Client: My target is the 3'-5' exonuclease domain of Exonuclease 3'-5' domain-containing protein 2, from Drosophila melanogaster.

Its sequence is: TTQWVLNELKNHCQTFKVLGFDCEWITVGGSRRPVALLQLSSHRGLCALFRLCHMKQIPQDLRELLEDDSVIKVGVAPQEDAMKLSHDYGVGVASTLDLRFLCVMAGHKPEGLGKLSKTHLNYTLDKHWRLACSNWEAKTLEPKQLDYAANDALMAVAIYQKLCRDL

My starting nanobody is: QVQLVETGGGLVQPGGSLRLSCAASGFTVSDYWMGWARQVPGKGLEWVSRISTGGNTYYQDSVKGRFTISRDNAKSTVYLQMNSLKPEDTAVYYCAKLGETDEVYFMLWGQGTQVTVSS

A model of the two together, with the target as the first chain:
Amino acid sequence: TTQWVLNELKNHCQTFKVLGFDCEWITVGGSRRPVALLQLSSHRGLCALFRLCHMKQIPQDLRELLEDDSVIKVGVAPQEDAMKLSHDYGVGVASTLDLRFLCVMAGHKPEGLGKLSKTHLNYTLDKHWRLACSNWEAKTLEPKQLDYAANDALMAVAIYQKLCRDL
Amino acid sequence: QVQLVETGGGLVQPGGSLRLSCAASGFTVSDYWMGWARQVPGKGLEWVSRISTGGNTYYQDSVKGRFTISRDNAKSTVYLQMNSLKPEDTAVYYCAKLGETDEVYFMLWGQGTQVTVSS
């Protein structure tokens, strides 16, 4: 059940208080619709993809996990996603951490950040734009959509762990 | 309680073969889609192969014809037979359990096993 997934995420956070964090949405007629999908992933390889657009309301345990300032929500530009969740659902996301700032703090060169951004932007645009622009509100998500949505959140935790070793 | 443990990785020459095993515990393997994904250095995770609850198999285009996923329900084990290996197949390979609850999809990954294809 949804509760089981939330309990597992909470259990994983007992030993490592970091969750990968990402969101997906669609745009209709030039207007952004409410966040359709929220991804949370743990250091133990669990990635949960919450279909917010299909929920009557945000489950209380999910709200509590997002608002828990002892659990870091890590990603690329995670505050932008947090602002969307606040606007769309009235839920706060505490303790967001942008991986790009962590890279700089760990002593990686601006060149590395620039190269990563060019790789992500150029590579993502060439291969991921069809998935990034896909229908995240569909009744059933396709396997490729699930892989796309999970990948950034899972990688965010893995990158966080690697960068912490460099500190 | 749920656990996935990958084994069978190692160093192999181009053109060689490896068989990866994923020992699953804490659940009935046949009740879930199972799969293999890999993490190529410097890139995100990408799906390699999946097997449905009914036994239908699916493969990424780059491995189709070379890799075979299978499942032994009695041993609670999922396999990935990898033939005609290329240096591009070098990655950490992860076994995955895929599931769905009411309004949540989830993916649970093992710890991974390193496959290195080089001369």

Where is the site?

Consultant: The binder's CDR3 loop and the following Trp109 pair, backbone to backbone, with the target's strand from Gly45 to Arg51. Target helices flank it, one carrying Trp4 and Val5, another Leu146, Asp147 and Ala150. Numbering is sequential along each chain, not an antibody scheme. All structures and binding effects here are computed, not measured.

Client: Is binding better after M107V, or not?

Consultant: Not better; it's predicted to be worse, so the starting design stays. Valine keeps the backbone hydrogen bond to the target's Cys47 but loses methionine's packing against Leu146 and Ala150, probably because it is too short to reach them.

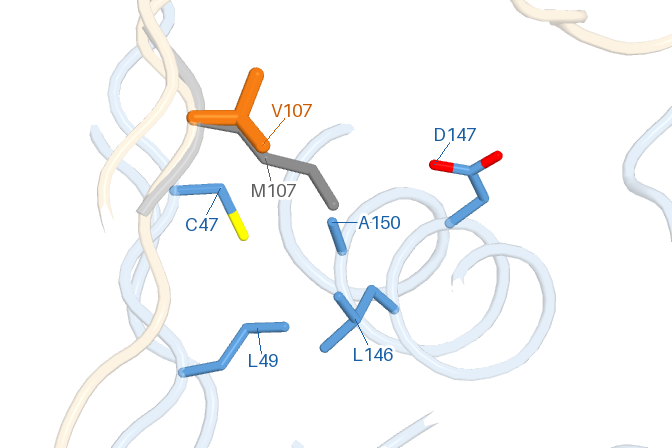
M107V near target Cys47, Leu146 and Ala150, with the old side chain gray, the new one orange and target residues blue. These views use one predicted model apiece and draw its polar contacts as dashes; the text follows the consensus of the predictions, so the two can differ.

Client: Should I prioritize N56D+E100Q+F106S+M107V when choosing binders to make?

Consultant: Yes, predicted binding rises slightly, making this the best design so far. Binder Ser106 keeps the target's Val5 but gives up Trp4 and Leu46, and Val107 again sheds packing. Binder positions 56 and 100 make no lasting contact, while Asp102 and Glu103 gain hydrogen bonds to target His54 and Thr2, respectively. No single change can take the credit.

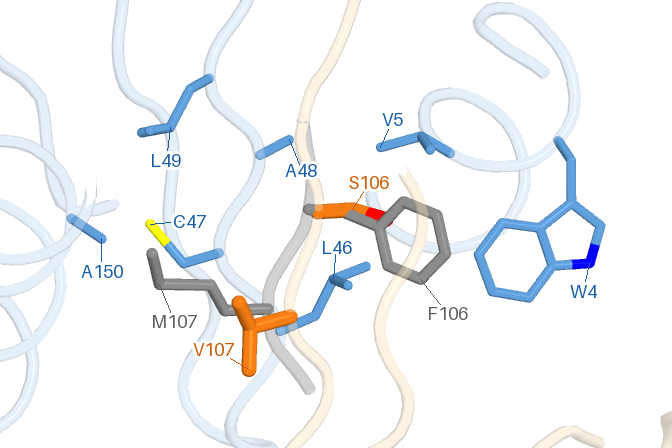
M107V and F106S near target Trp4, Val5, Leu46 and Cys47.

Client: What's L98E+T101D+S106Y+V107Y likely to do to binding?

Consultant: Likely nothing; the prediction is about level, so it isn't kept. Binder Asp101 meets target Thr1, Tyr106 spreads over target Thr1, Trp4, Val5 and Leu46, and Tyr107 hydrogen-bonds to target Asp147. The binder's Glu98 has no steady partner. The added contacts bring no net gain, though opposing effects could be cancelling.

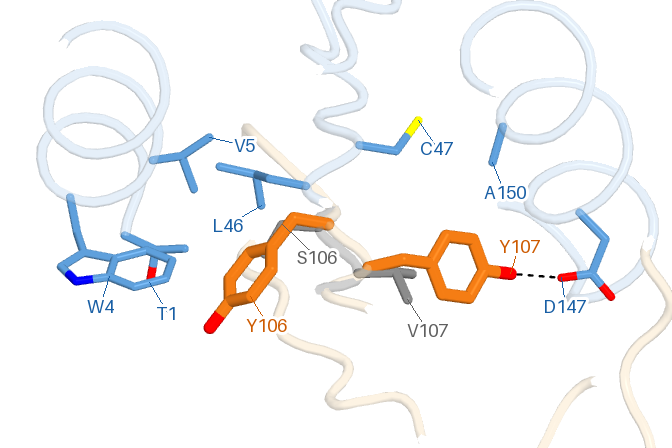
S106Y and V107Y near target Trp4, Val5, Leu46 and Asp147.

Client: So if I introduce E103Y+V107L+L108F, does binding go down?

Consultant: Yes, it's predicted to drop. Binder Tyr103 gains the target's His54 but loses glutamate's hydrogen bond to Thr2. Binder Leu107 keeps just its backbone bond, and Phe108 adds target His12. The new ring packing may not repay the lost polar contact.

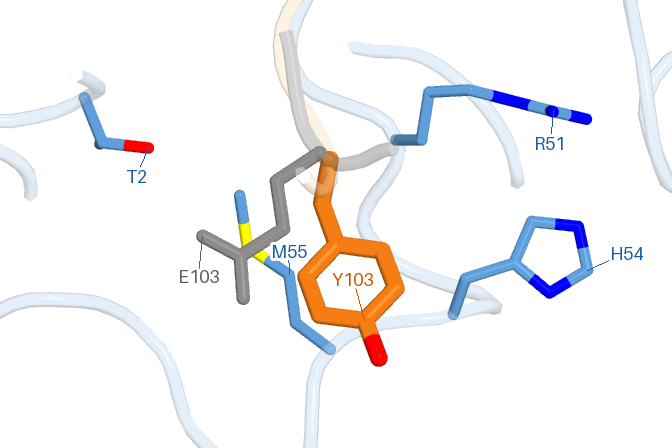
E103Y near target Thr2, Arg51, His54 and Met55.

Client: Claim: D102E+Y105W+V107I binds better than the best design so far. Agree or disagree?

Consultant: Disagree; it's modelled as weaker. Binder Glu102 loses the backbone bond to target His54. Binder Trp105 lies against target Leu49 and Leu146 as tyrosine does, and isoleucine preserves the backbone pairing at 107. The contacts don't reveal a clear culprit.

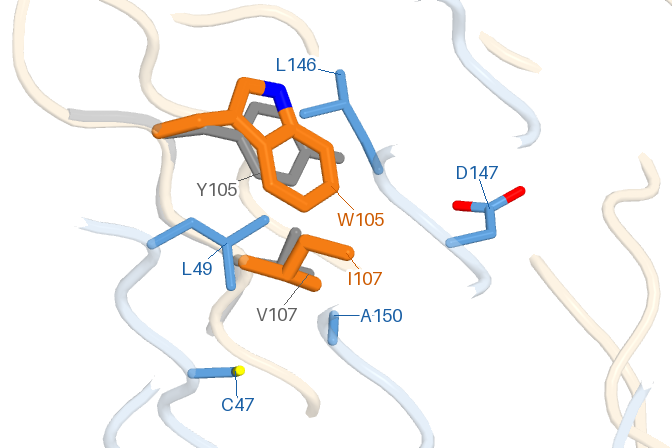
Y105W and V107I near target Cys47, Leu49 and Leu146.

Client: Would V104I+Y105W+S106Y+V107G help or hurt the interaction?

Consultant: Hurt, badly, by prediction. This candidate has no reliable placement, so its contacts can't be read. It replaces four consecutive binder residues along the target strand, including Val104, which otherwise rests on target Thr2, Val5 and Phe50. Extra bulk beside a flexible glycine may disrupt the pairing.

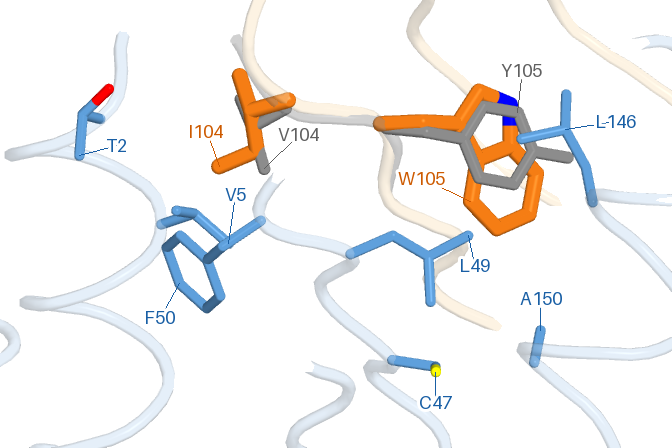
Y105W and V104I with target Thr2, Val5, Leu49 and Phe50.

Client: Is binding better after L98E alone, or not?

Consultant: Better, yes, by a large predicted margin, and this becomes the best design so far. Neither leucine nor glutamate here touches the target steadily. Binder Trp47 gains a hydrogen bond to target Asp147, but that bond also appears in an earlier, weaker candidate. Glutamate may favor a suitable loop shape or tolerate water better; the contacts alone don't explain the gain.

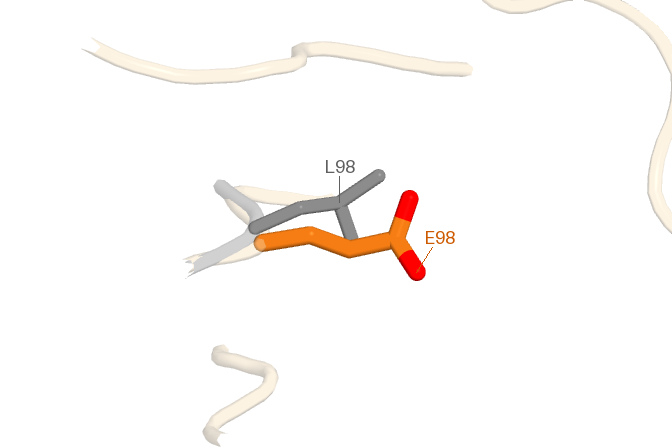
L98E, with no target residue close enough to draw.

Client: Should I prioritize E98L+Q100E+S106Y+V107M?

Consultant: No, deprioritize it; predicted binding falls sharply. Binder Met107 recovers target Leu146 and Ala150, and Tyr106 adds target Trp4 and Leu46, while positions 98 and 100 have no stable contact. Undoing the binder's Glu98 plausibly accounts for much of the loss, despite the extra packing.

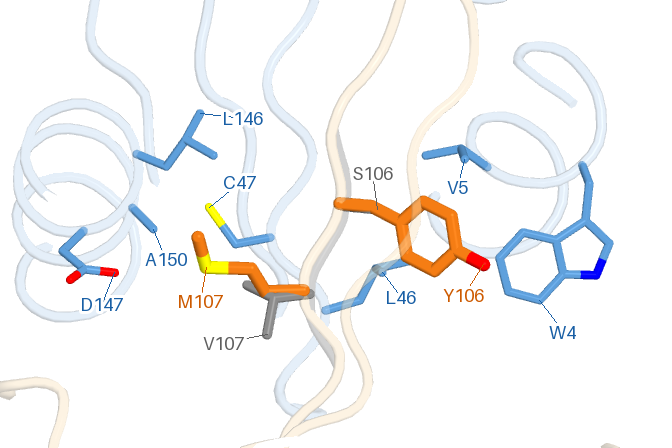
V107M and S106Y near target Trp4, Leu46, Leu146 and Ala150.

Client: What's S106W likely to do?

Consultant: Likely diminish binding, and greatly, the prediction says. Serine touches only the target's Val5, whereas tryptophan also covers Thr1, Trp4 and Leu46. Meanwhile the binder's framework loses contacts: Val2 with target Glu8, and Gly42 with target Lys118 and Asn122. My inference is that the big ring shifts how the whole nanobody sits.

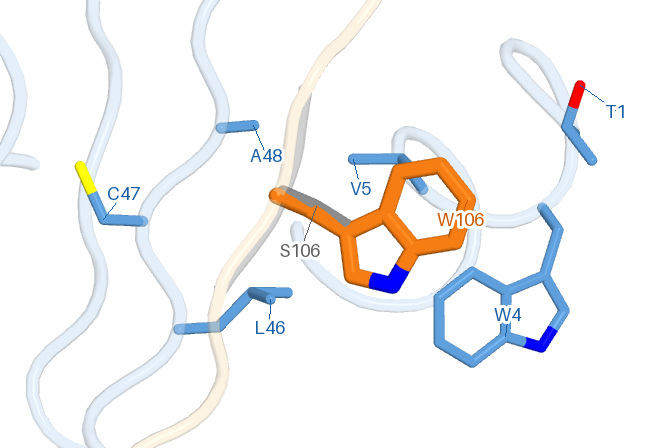
S106W near target Thr1, Trp4, Val5 and Leu46.

Client: If I introduce Y105I+S106M+V107Y+L108Y, does binding go down?

Consultant: Yes, computed binding drops. Each new side chain adds target contacts: isoleucine with Arg51, methionine with Leu46, the tyrosine at 107 with Leu146 and Ala150, and the one at 108 with His12. Yet binder Val2 and Gly42 again let go of target Glu8 and Lys118, so local gains may cost fit elsewhere.

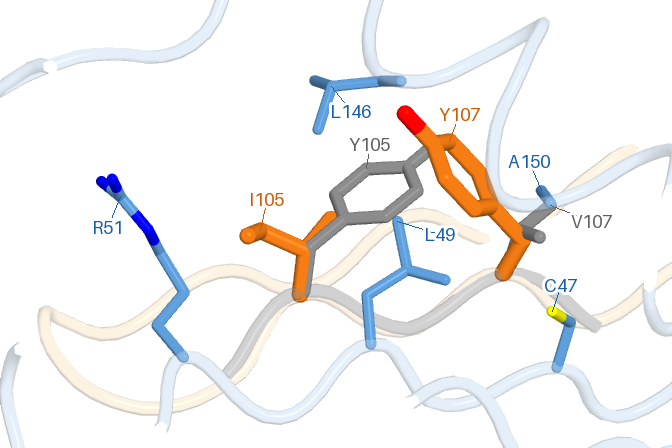
Y105I and V107Y near target Leu49, Arg51, Leu146 and Ala150.

Client: Claim: Y32S+E103I+S106W+V107W beats the best design so far. Agree?

Consultant: Disagree; it's predicted to bind far worse. Binder Ile103 cannot make glutamate's side-chain bond to target Thr2, both tryptophans broaden their packing, and position 32 in CDR1 stays out of steady contact. S106W is very costly alone, so I can't say what the others add.

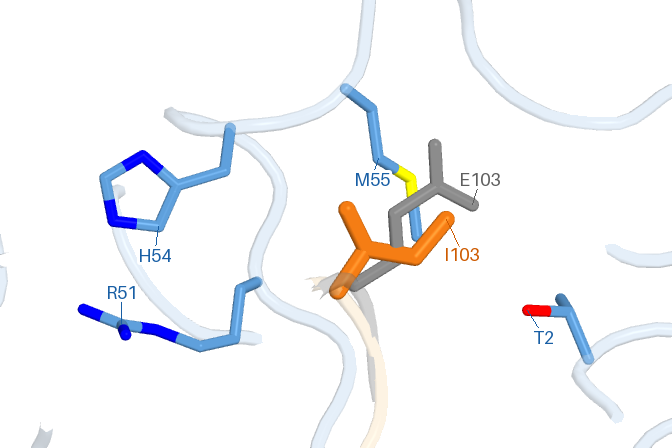
E103I near target Thr2, Arg51, His54 and Met55.

Client: Would D102E help or hurt?

Consultant: Neither, really, in the prediction, so it isn't adopted. Binder Glu102 keeps the negative charge but loses the backbone bond to target His54, only grazing that residue and Arg51. That bond appears dispensable.

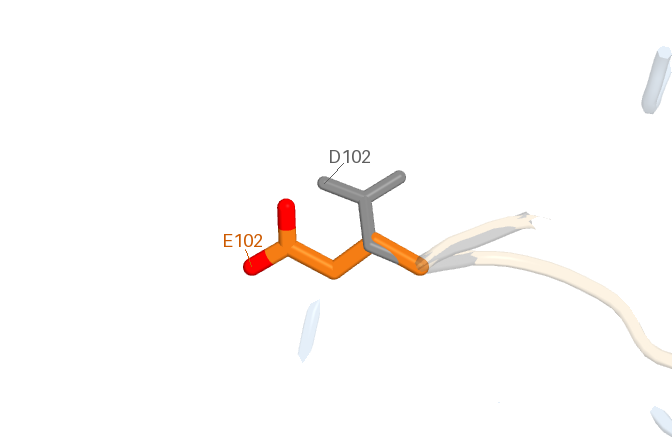
D102E, with no target residue near enough to show.

Client: Is binding better after F27T+Q100L+V107D+L108Q, or not?

Consultant: Not; it's expected to be far worse, and the binder's position becomes uncertain. Aspartate at 107 would put a charge near the target's nonpolar Leu146 and Ala150 and acidic Asp147, while glutamine replaces the leucine lying on target Leu46. Both are plausible penalties. Binder positions 27 and 100 have little contact to lose.

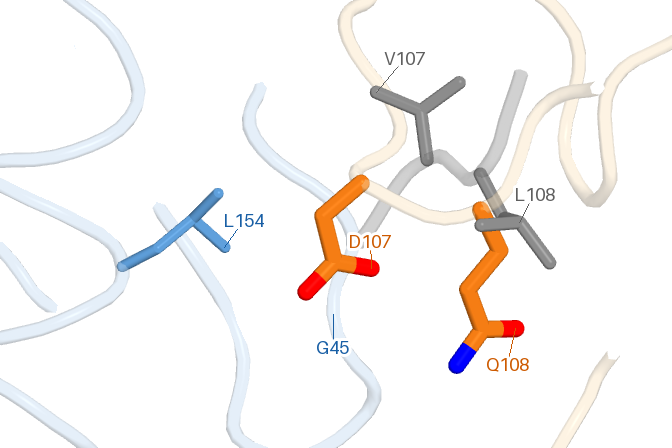
V107D and L108Q with target Gly45 and Leu154, the old binder laid onto the new pose.

Client: Should I prioritize V107Y?

Consultant: No; modelled binding falls steeply. Tyrosine keeps the backbone bond to target Cys47 and adds Leu49, Leu146 and Ala150. But binder Val2, Gln39 and Gly42 lose contacts with target Glu8, Tyr123 and Lys118, respectively. A rigid ring here may displace the framework, which could also help explain why L98E shows no benefit in its first combination.

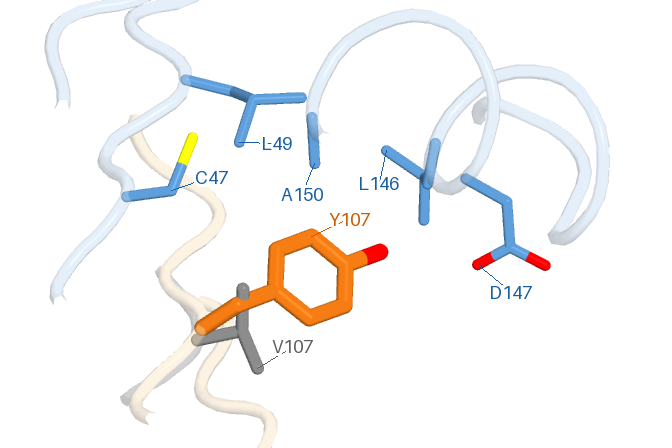
V107Y near target Cys47, Leu49, Leu146 and Ala150.

Client: What's Q100S+T101D+S106Y+V107I likely to do?

Consultant: Likely weaken binding, as computed. Binder Asp101 hydrogen-bonds to target Thr1, and Tyr106 adds target Thr1, Trp4 and Leu46; positions 100 and 107 gain nothing. The same framework contacts disappear as with S106W, again suggesting that bulk at 106 has a price.

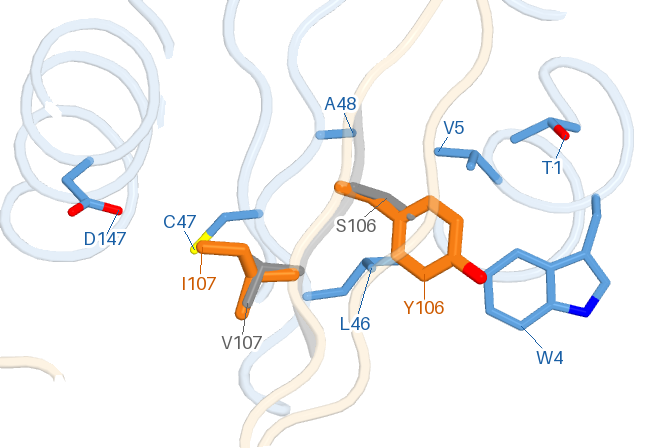
S106Y and V107I near target Thr1, Trp4, Leu46 and Cys47.

Client: So if I introduce V29I+G99A+D102E, does binding go down?

Consultant: No, it goes up slightly in the prediction, and this becomes the best design so far. Binder positions 29 in CDR1 and 99 in CDR3 have no steady target contact before or after, and Glu102 again drops the bond to target His54. Since D102E alone is neutral, the other two may help by settling the loops, but neither is isolated.

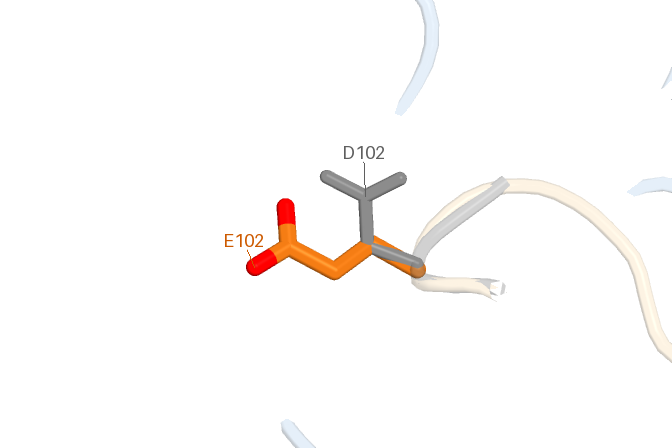
D102E, with no target residue within drawing range.

Client: Claim: V107G is a better binder than that design. Agree or disagree?

Consultant: Disagree; predicted binding is much weaker. The backbone bond to target Cys47 survives, but framework contacts rearrange around target Asn122 and Tyr123. Valine favors an extended strand and glycine is flexible, so the paired segment may lose its shape more easily.

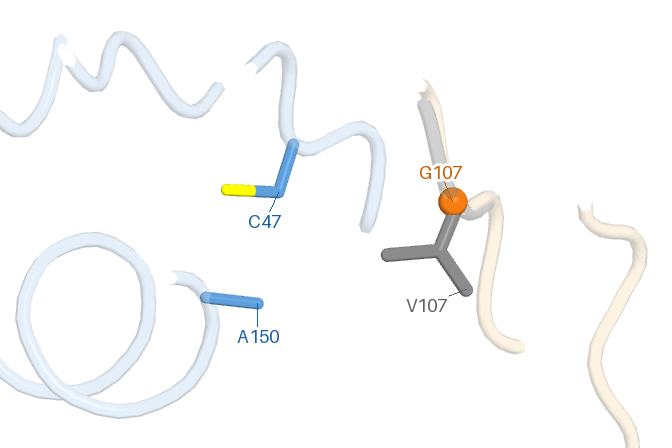
V107G near target Cys47 and Ala150.

Client: Would E103Y+Y105F+L108W help or hurt?

Consultant: Hurt, with a large predicted loss. Binder Tyr103 again forfeits the bond to target Thr2, while Phe105 retains tyrosine's contacts. Binder Trp108 reaches target Glu8 and His12 as the binder's Val2 leaves Glu8. Both the missing bond and crowding could contribute.

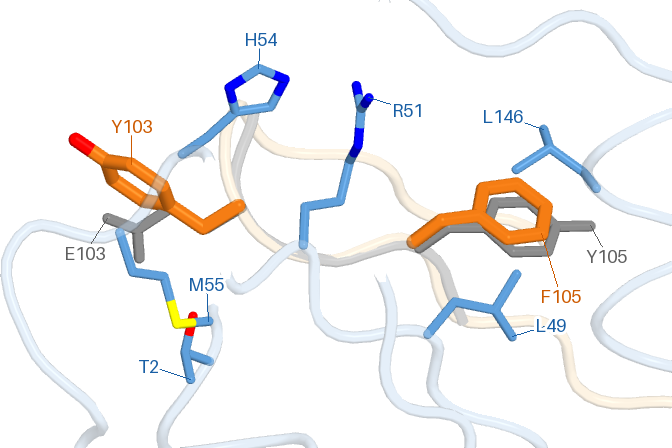
E103Y and Y105F near target Thr2, Leu49, His54 and Leu146.

Client: Is binding better after K97L, or not?

Consultant: Not better; it's predicted to be about unchanged, so lysine stays. Binder Lys97 only brushes target Trp4, and leucine finds no steady partner. Binder Gly42 loses its bonds to target Lys118 and Asn122 without evident cost, so those bonds alone probably don't explain the earlier losses.

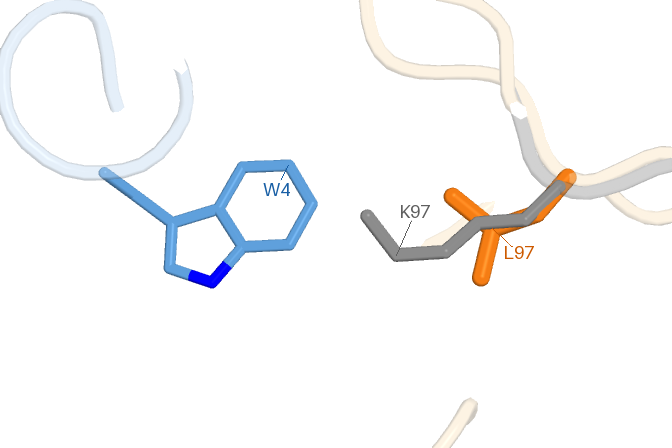
K97L near target Trp4.

Client: Which design comes out best overall?

Consultant: The one carrying V29I+N56D+L98E+G99A+E100Q+D102E+F106S+M107V. It has a confidently modelled interface and is predicted to bind far better than the start.

Its sequence is: QVQLVETGGGLVQPGGSLRLSCAASGFTISDYWMGWARQVPGKGLEWVSRISTGGDTYYQDSVKGRFTISRDNAKSTVYLQMNSLKPEDTAVYYCAKEAQTEEVYSVLWGQGTQVTVSS

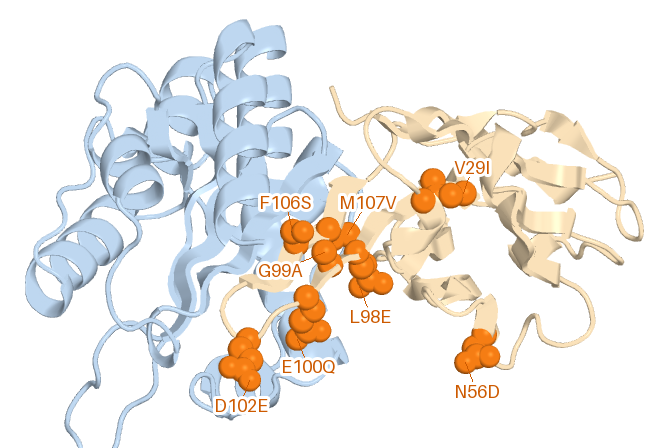
The final complex, target pale blue and binder pale orange, with side chains that differ from the start as orange spheres.

Client: What does this target want from a binder?

Consultant: The predictions favor an extended strand, with binder Glu103, Tyr105, Val107 and Trp109 pairing through their backbones with target Arg51, Leu49, Cys47 and Gly45, respectively. The framework adds a second patch, where binder Gln39, Gly42, Lys43 and Leu45 meet the target's loop from Asn122 to Thr124.

Along the binder's strand, they favor glutamate at 103 to bond with target Thr2, valine at 104 against target Phe50, tyrosine at 105 against target Leu49 and Leu146, and leucine at 108 against target Leu46, though those positions are only varied in combinations. Single changes give firmer guidance: serine over tryptophan at 106, and a medium nonpolar side chain at 107, where methionine beats valine in the starting design. The clearest predicted gain comes from glutamate at 98, outside direct contact.

They argue against tryptophan at 106, tyrosine or glycine at 107 and, less certainly, a charge at 107 or the loss of the binder's Glu103. Avoid adding bulk merely to touch more of the target, since here that repeatedly comes with weaker predicted binding.